Engineer: The target is a DUF4859 domain-containing protein from Prevotellaceae.

Target sequence: MIADVRRAVAVASYVMVTNRVASSVFDFTNGGYHPMSVSHTGNFLSVYDYQRSNYLSGYLPNLFDYSTASYVNMMMSGNTINGFDYHTATYFSVTVNAGNVTIFDYQMAQYYMYSVN

Starting binder: NQEEERRRDVRIMNRFIRELERLLEEAEGMSAEEALRRFREYLRRVVRFERRLHDRLAEQGLEETEEEEAFIERHNELLQKFARRVLELKRREQ

Predicted structure:
């Protein structure tokens, strides 16, 4: 996943697991704070990134990233999400513990850490 | 007329399913790059429809119907098959 998509996925993961709203994400790997807006109604989830003016949204488990014009698949089980990024054709996995989100990105073979609020 | 809109939406949903089924079959003979290009073209159209559907349901205070839930489920099944097809195509090209 590209870094901007990965941050939006962290927010989406938080909302999916906790069923709570969010207004921001802190990216520990890149050291940045990113304001976000979330809407979750029925099976439809929408994450807006104010800095990018971009949506990640759609009917779960498939969200469309408007910047890449590709789906991100996100299949939840408990506090984890197993996903597929169609843009890079690679897997990722997410673990959500309260406001702490960890993503393993198989494209990068690396863990990425976020705090969602 | 809400009943006419609902019937039209069902026809559109069925058309998208048939289109993705055809793309999945045709992708066997494509490169991964061509399959993904065709897929992005498909996605832009289905996403526009899904957004319109969501906006109408939200305006009316309604949840997804049984037909809409069946569409979401079947669409996801086909999407997962397409993801596996793309991975197969990428392996073939290496």
């Amino acid at each position: 996943m590209i870094a901007d998509v990965r941050r939006a996925v962290a927010v989406a993961s938080y909302v999916m697991v906790t069923n709570r709203v969010a207004s921001s994400v802190f990216d520990f790997t890149n050291g940045g704070y990113h304001p976000m807006s979330v809407s979750h109604t029925g099976n439809f989830l929408s994450v807006y990134d104010y800095q990018r003016s971009n949506y990640l949204s759609g009917y779960l488990p498939n969200l469309f990233d408007y910047s890449t014009a590709s789906y991100v698949n996100m299949m939840m089980s408990g506090n984890t999400i197993n996903g597929f990024d169609y843009h890079t054709a690679t897997y990722f996995s997410v673990t959500v513990n309260a406001g702490n989100v960890t993503i393993f990105d198989y494209q990068m073979a690396q863990y990425y850490m976020y705090s969602v609020n | 007329n809400q009943e006419e809109e609902r019937r039209r939406d069902v026809r559109i949903m069925n058309r998208f399913i048939r289109e993705l089924e055809r793309l999945l079959e045709e992708a066997e003979g494509m490169s991964a790059e061509e399959a993904l290009r065709r897929f992005r073209e498909y996605l832009r159209r289905v996403v526009r429809f899904e957004r319109r559907l969501h906006d109408r349901l939200a305006e009316q205070g309604l949840e997804e119907t049984e037909e809409e839930e069946a569409f979401i489920e079947r669409h996801n099944e086909l999407l997962q098959k397409f993801a596996r097809r793309v991975l197969e195509l990428k392996r073939r090209e290496q």

Analyst: All structures and binding effects here are predicted, not measured.

Engineer: Does the binder with R40Y and R44S bind less well than the starting design?

Analyst: Yes, far less well in the prediction. Both arginines sit in helix 2, where R40 rests against target A69 and R44 grazes it. The variant cannot be placed reliably on the target, and neither mutation can be blamed alone. The start remains the incumbent.

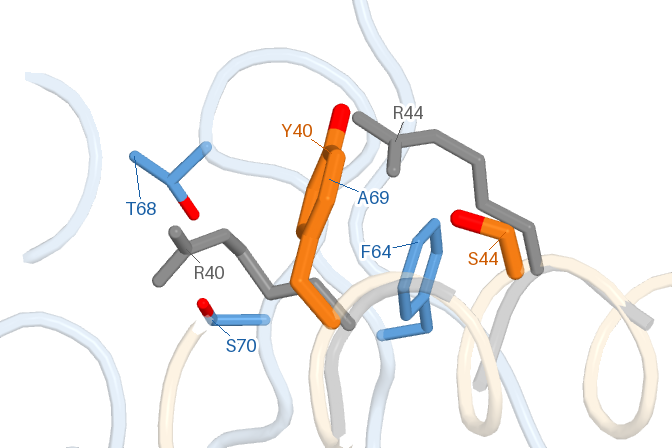
R40Y and R44S laid onto the earlier pose, with old side chains gray, new ones orange, and target F64, T68, A69 and S70 blue. The close-ups each come from a single predicted structure, whose polar contacts are dashed; the text counts only contacts that most of the models share.

Engineer: What do L43Y and H75M do to the interaction?

Analyst: They are predicted to loosen it greatly. Binder L43 in helix 2 lies against target F64, S70 and Y71, and binder H75 in helix 3 also meets that tyrosine. No dependable complex emerges. A bulky ring at 43 might crowd the patch, but the pair leaves the cause open.

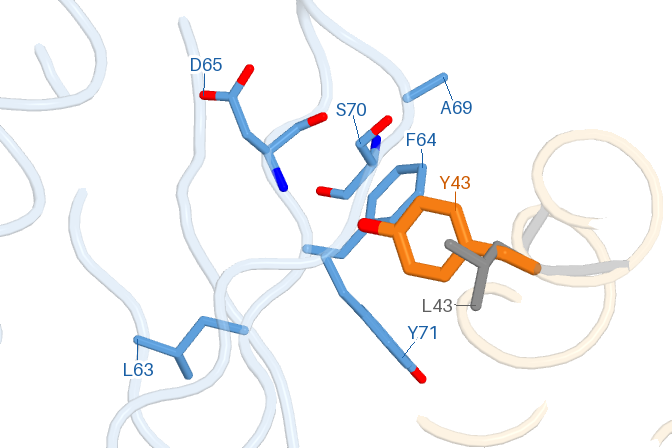
L43Y overlaid on the earlier pose, near target F64, S70 and Y71.

Engineer: Where does K90A stand against the incumbent?

Analyst: Far behind in predicted binding. This helix 3 lysine contacts target A89, and with alanine the binding position is uncertain. The long side chain may anchor the interface's edge, though that contact hardly explains so large a loss.

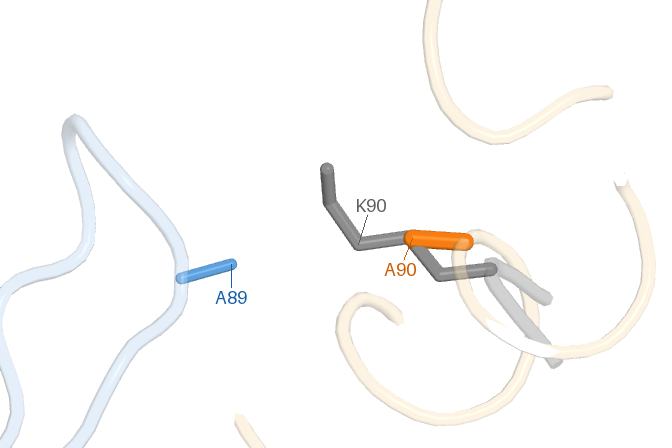
K90A overlaid on the earlier pose, beside target A89.

Engineer: Does A58V bind less well than the incumbent?

Analyst: Yes, modelled binding is much weaker. This helix 2 alanine has no consistent target contact, and the valine variant finds no convincing placement. The contacts don't explain the drop.

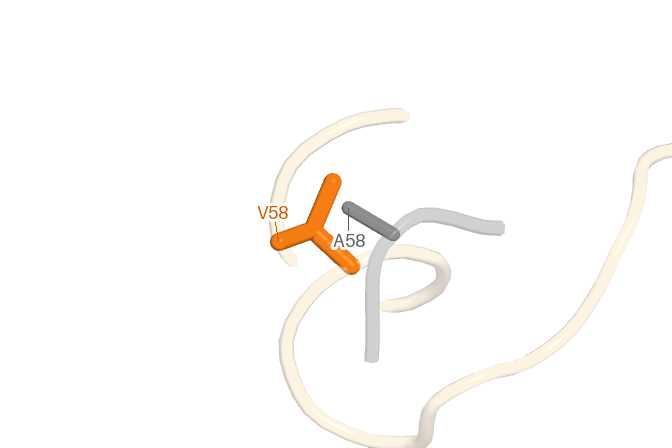
A58V, with no target residue close enough to be drawn.

Engineer: How do R40I and I72T affect the interaction?

Analyst: They loosen it sharply in the prediction, leaving the bound arrangement unclear. Binder R40 contacts target A69, while I72 in helix 3 leans on target Y59. A smaller, polar threonine may cover that ring poorly, but its effect cannot be separated from losing the arginine.

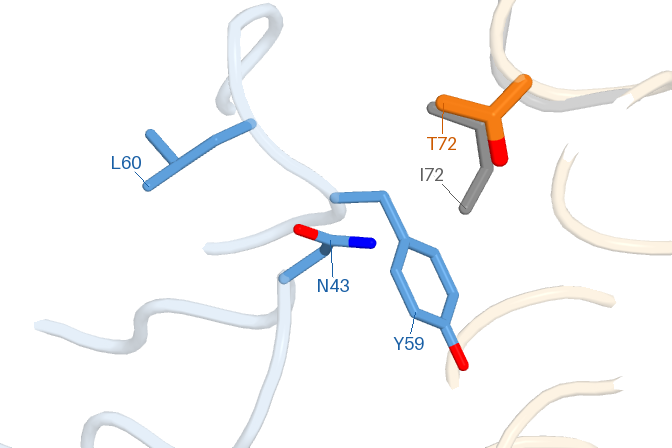
I72T overlaid on the earlier pose, near target N43, Y59 and L60.

Engineer: Where does A83P rank?

Analyst: Far behind the incumbent in computed binding, with no trustworthy complex. The alanine fits against target F84 and Y86. Proline lacks the backbone hydrogen a helix needs, so it probably distorts helix 3 where it meets those rings.

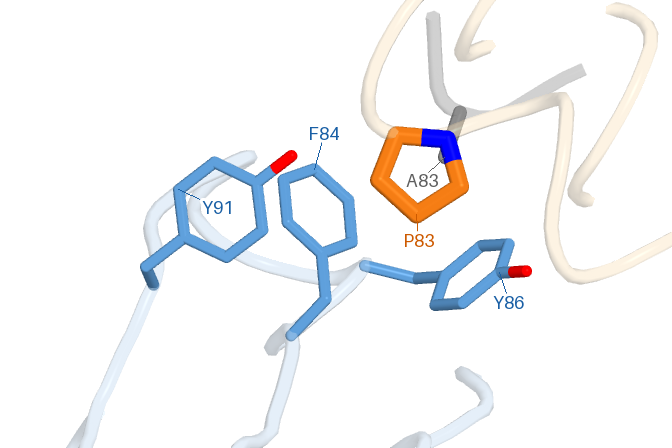
A83P with target F84, Y86 and Y91.

Engineer: Is N76V a weaker binder than the incumbent?

Analyst: Yes, it is predicted to be much weaker, and its placement is unresolved. From helix 3, N76 touches target P61 and hydrogen-bonds to target N62 and N73. Valine's side chain cannot make those bonds, which likely contributes.

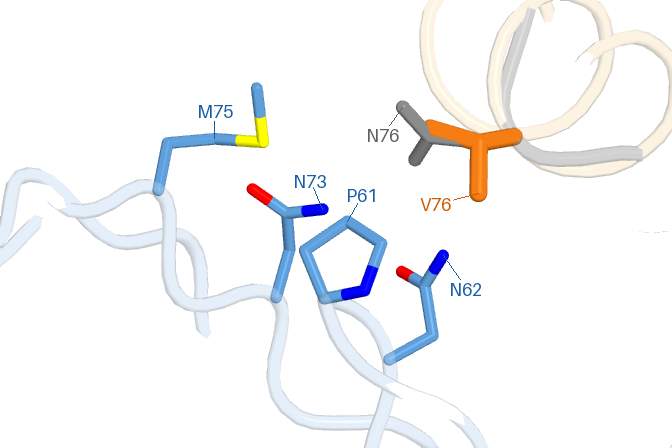
N76V overlaid on the earlier pose, near target P61, N62 and N73.

Engineer: What does E64R do to the interaction?

Analyst: It greatly loosens the modelled interaction. The glutamate sits in a binder loop against target Y59. Arginine is longer and oppositely charged, and may fit poorly there, but there is no reliable complex to confirm that.

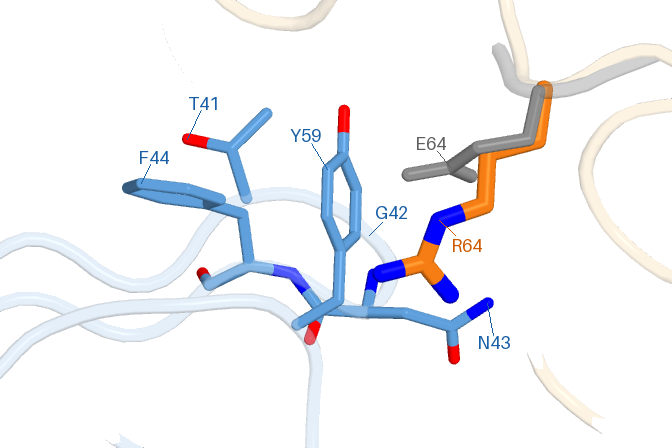
E64R overlaid on the earlier pose, near target N43, F44 and Y59.

Engineer: How does L79I compare with the incumbent?

Analyst: It falls far behind in predicted binding, without a clear binding position. L79 in helix 3 nestles against target N62 and Y71, and its backbone hydrogen-bonds to target Y86. Isoleucine is the same size but branches nearer the backbone, so shape seems to matter.

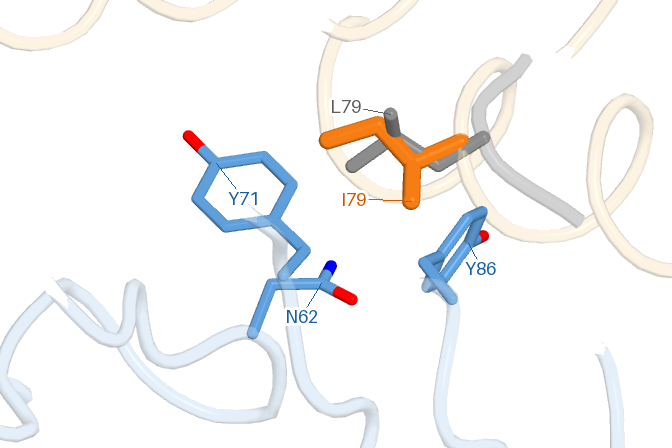
L79I with target N62, Y71 and Y86.

Engineer: Does E50R bind less well?

Analyst: Yes, expected binding drops steeply, and no credible arrangement appears. E50 in helix 2 lies against target Y59 and hydrogen-bonds to target Y71. Arginine's extra length and reversed charge may be hard to accommodate beside those tyrosines.

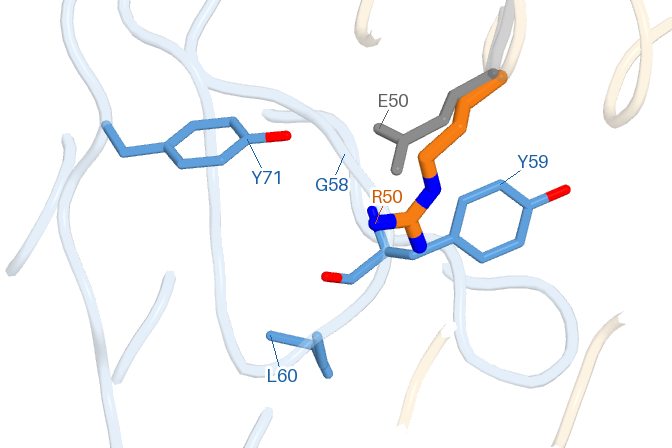
E50R overlaid on the earlier pose, near target Y59 and Y71.

Engineer: What happens to the interaction with N76M?

Analyst: It loosens greatly in the prediction, with placement again uncertain. Methionine is flexible, but like valine it lacks the amide that bonds to target N62 and N73. Both results suggest this position needs polar partners more than hydrophobic bulk.

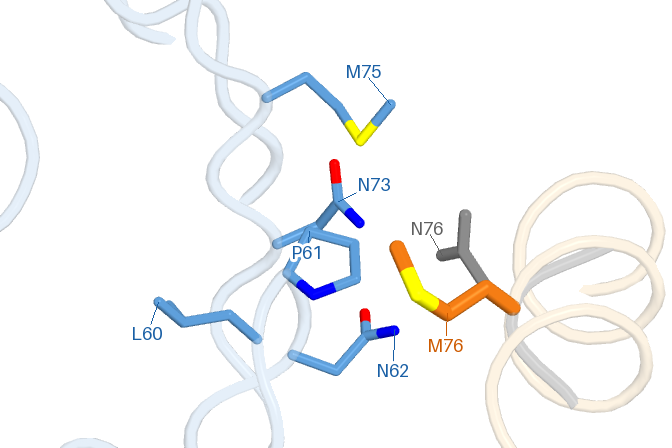
N76M overlaid on the earlier pose, near target P61, N62, N73 and M75.

Engineer: Where does F39V stand?

Analyst: Far behind the incumbent in modelled binding. The helix 2 phenylalanine presses on target Y86, which valine scarcely reaches. Binder L43 also loses target F64 and S70, and binder L79 loses target N62. Valine appears too short to support this region.

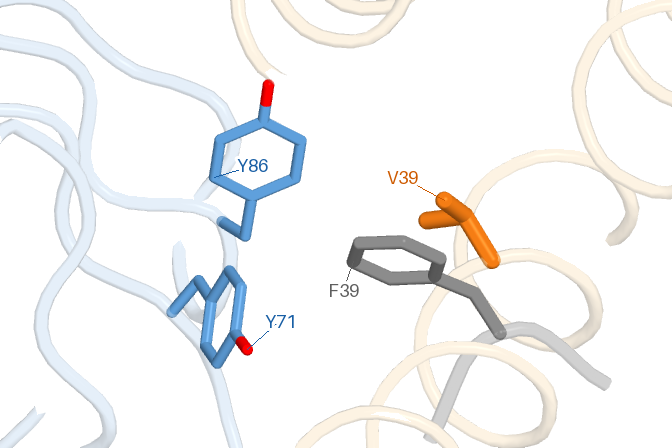
F39V with target Y71 and Y86.

Engineer: Does L43G with A58V bind less well than the incumbent?

Analyst: No, it is predicted to bind better, and becomes the incumbent. Where leucine was in close contact, G43 only brushes target F64 and Y71, while V58 just reaches target T41. Binder F39 now meets target Y71, binder R44 settles against target A69, and binder R51 hydrogen-bonds to target S46. In exchange, target Y71 loses its contact with binder V47 and its hydrogen bond to binder E50, and target Y59 loses its bond to the backbone of binder H54.

Since A58V alone fares so poorly, L43G helps when V58 is present, perhaps by letting helix 2 settle differently. Its effect without V58 is unknown.

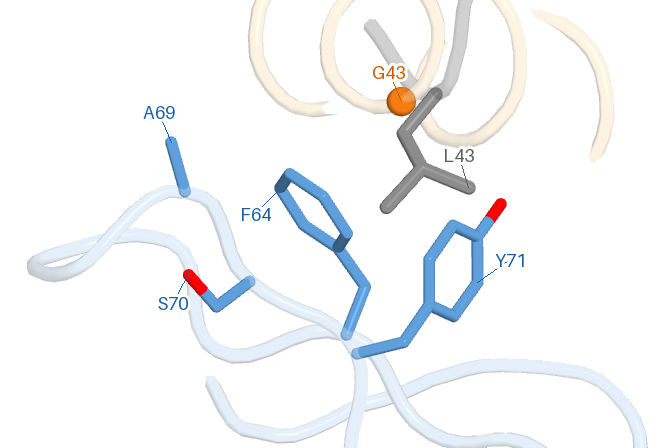
L43G with target F64, A69, S70 and Y71.

Engineer: What does adding E69L do to the interaction?

Analyst: It tightens the predicted interaction and is carried forward. The helix 3 glutamate has no lasting target contact, and leucine only skims target N43. However, binder E64 gains a hydrogen bond to that asparagine's backbone, while binder R51 loses one to target S57. The benefit may be indirect, with removal of a nearby negative charge helping E64 settle.

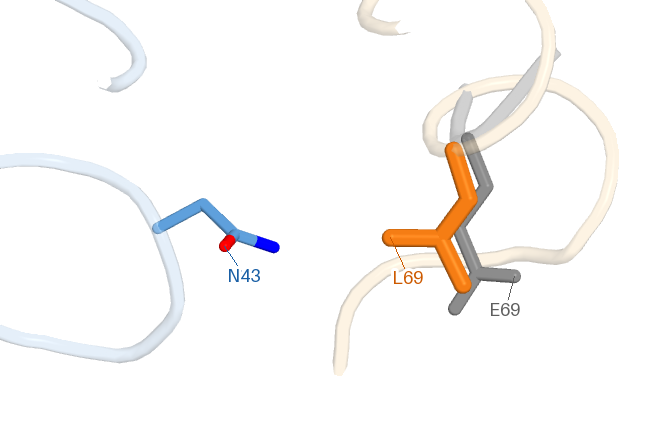
E69L beside target N43.

Engineer: Where does E64L stand against this incumbent?

Analyst: Behind it in computed binding, so glutamate stays. E64 now rests against target N43 and hydrogen-bonds to both its backbone and side chain. Leucine lies against target Y59 instead, which apparently does not make up for those bonds.

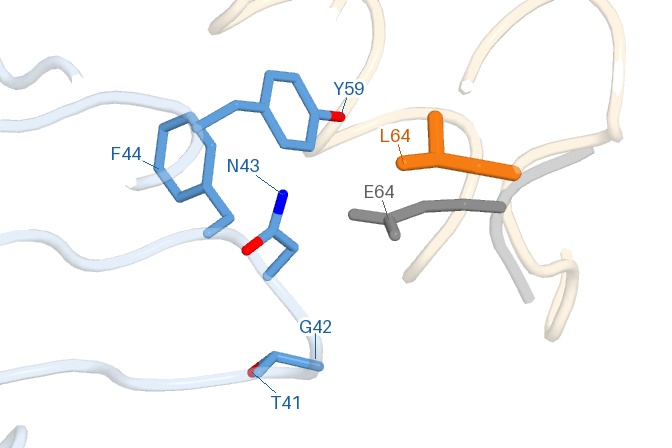
E64L with target G42, N43, F44 and Y59.

Engineer: Does F39L bind less well than the incumbent?

Analyst: No, modelled binding improves, and the mutation is kept. Like phenylalanine, leucine contacts target Y71 and Y86. Binder H75 gains contact with target Y71 and binder N76 a hydrogen bond to target N73, though binder F82 loses target Y86. Leucine may offer the reach valine lacks while leaving more room than phenylalanine, although the valine round uses an earlier incumbent.

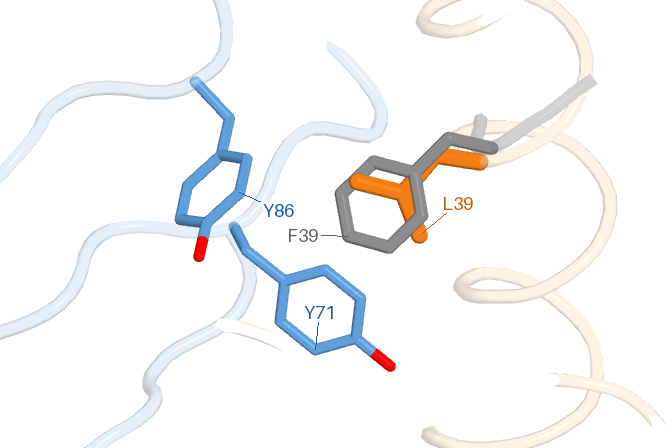
F39L with target Y71 and Y86.

Engineer: How does E64S affect the interaction?

Analyst: It loosens it in the prediction and is not kept. Glutamate touches target G42 and N43 and hydrogen-bonds to the latter. Serine holds no consistent contact, and the binder sits differently. Although polar, it is probably too short to reach that target loop.

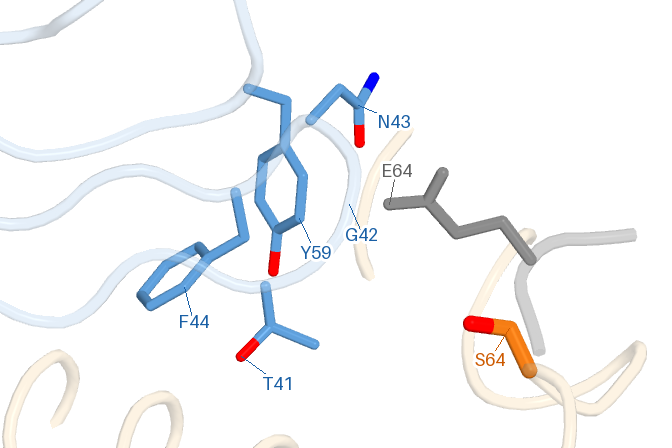
E64S with target G42, N43, F44 and Y59.

Engineer: Where does Y42I stand relative to the incumbent?

Analyst: About level in predicted binding, so the incumbent stays. This helix 2 tyrosine only grazes target Y71, and isoleucine makes no regular contact. Binder E50 gains a hydrogen bond to the backbone of target Y59, binder E64 meets that same residue, and binder H75 bonds to target Y71, without an evident net benefit.

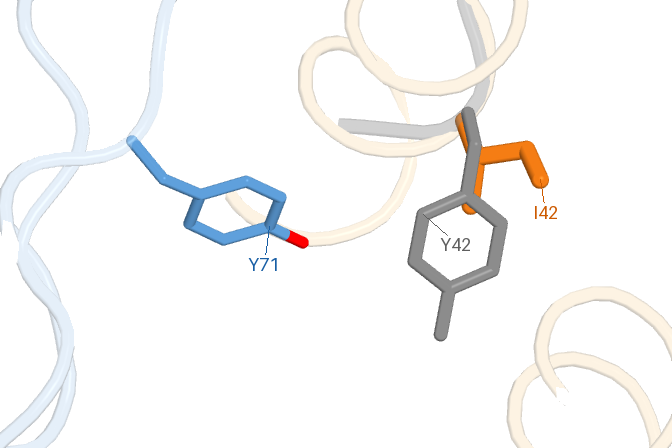
Y42I beside target Y71.

Engineer: Which design is best overall?

Analyst: The one carrying F39L, L43G, A58V and E69L. Its predicted binding is far better than the start's, and its interface is modelled with confidence.

Final sequence: NQEEERRRDVRIMNRFIRELERLLEEAEGMSAEEALRRLREYGRRVVRFERRLHDRLVEQGLEETEEELAFIERHNELLQKFARRVLELKRREQ

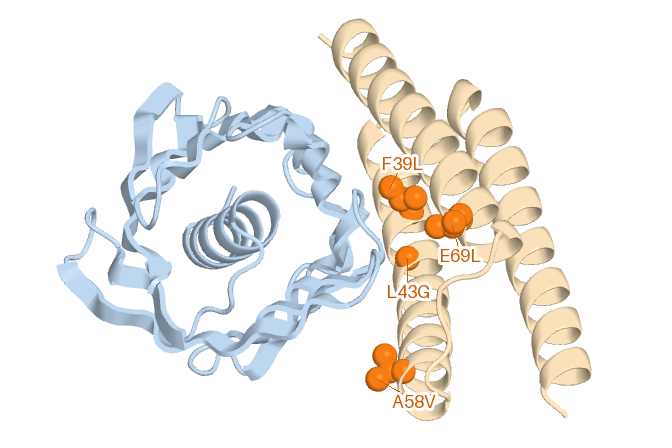
The whole final complex, with the target pale blue, the binder pale orange, and side chains that differ from the start as orange spheres.

Engineer: What does this target want from a binder?

Analyst: The predictions favor well-fitted, mostly hydrophobic side chains over its exposed aromatic rings. Binder L39 and L79 engage target Y71 and Y86, binder V47 covers target F64 and Y66, and binder A83 and L87 meet target F84. Binder E50 and I72 lie against target Y59, and binder H54 and V58 against target T41. The binder's long R40 and R44 reach target A69, and its K90 reaches target A89.

They also favor polar anchors: asparagine at binder position 76 for target N62 and N73, and glutamate at 64 for target N43, apparently helped by leucine at 69. Glycine at 43 and valine at 58 are supported only as a pair.

In the binder, the predictions argue against proline at 83, valine at 39, isoleucine at 79, arginine at 50, alanine at 90, and replacing either polar anchor.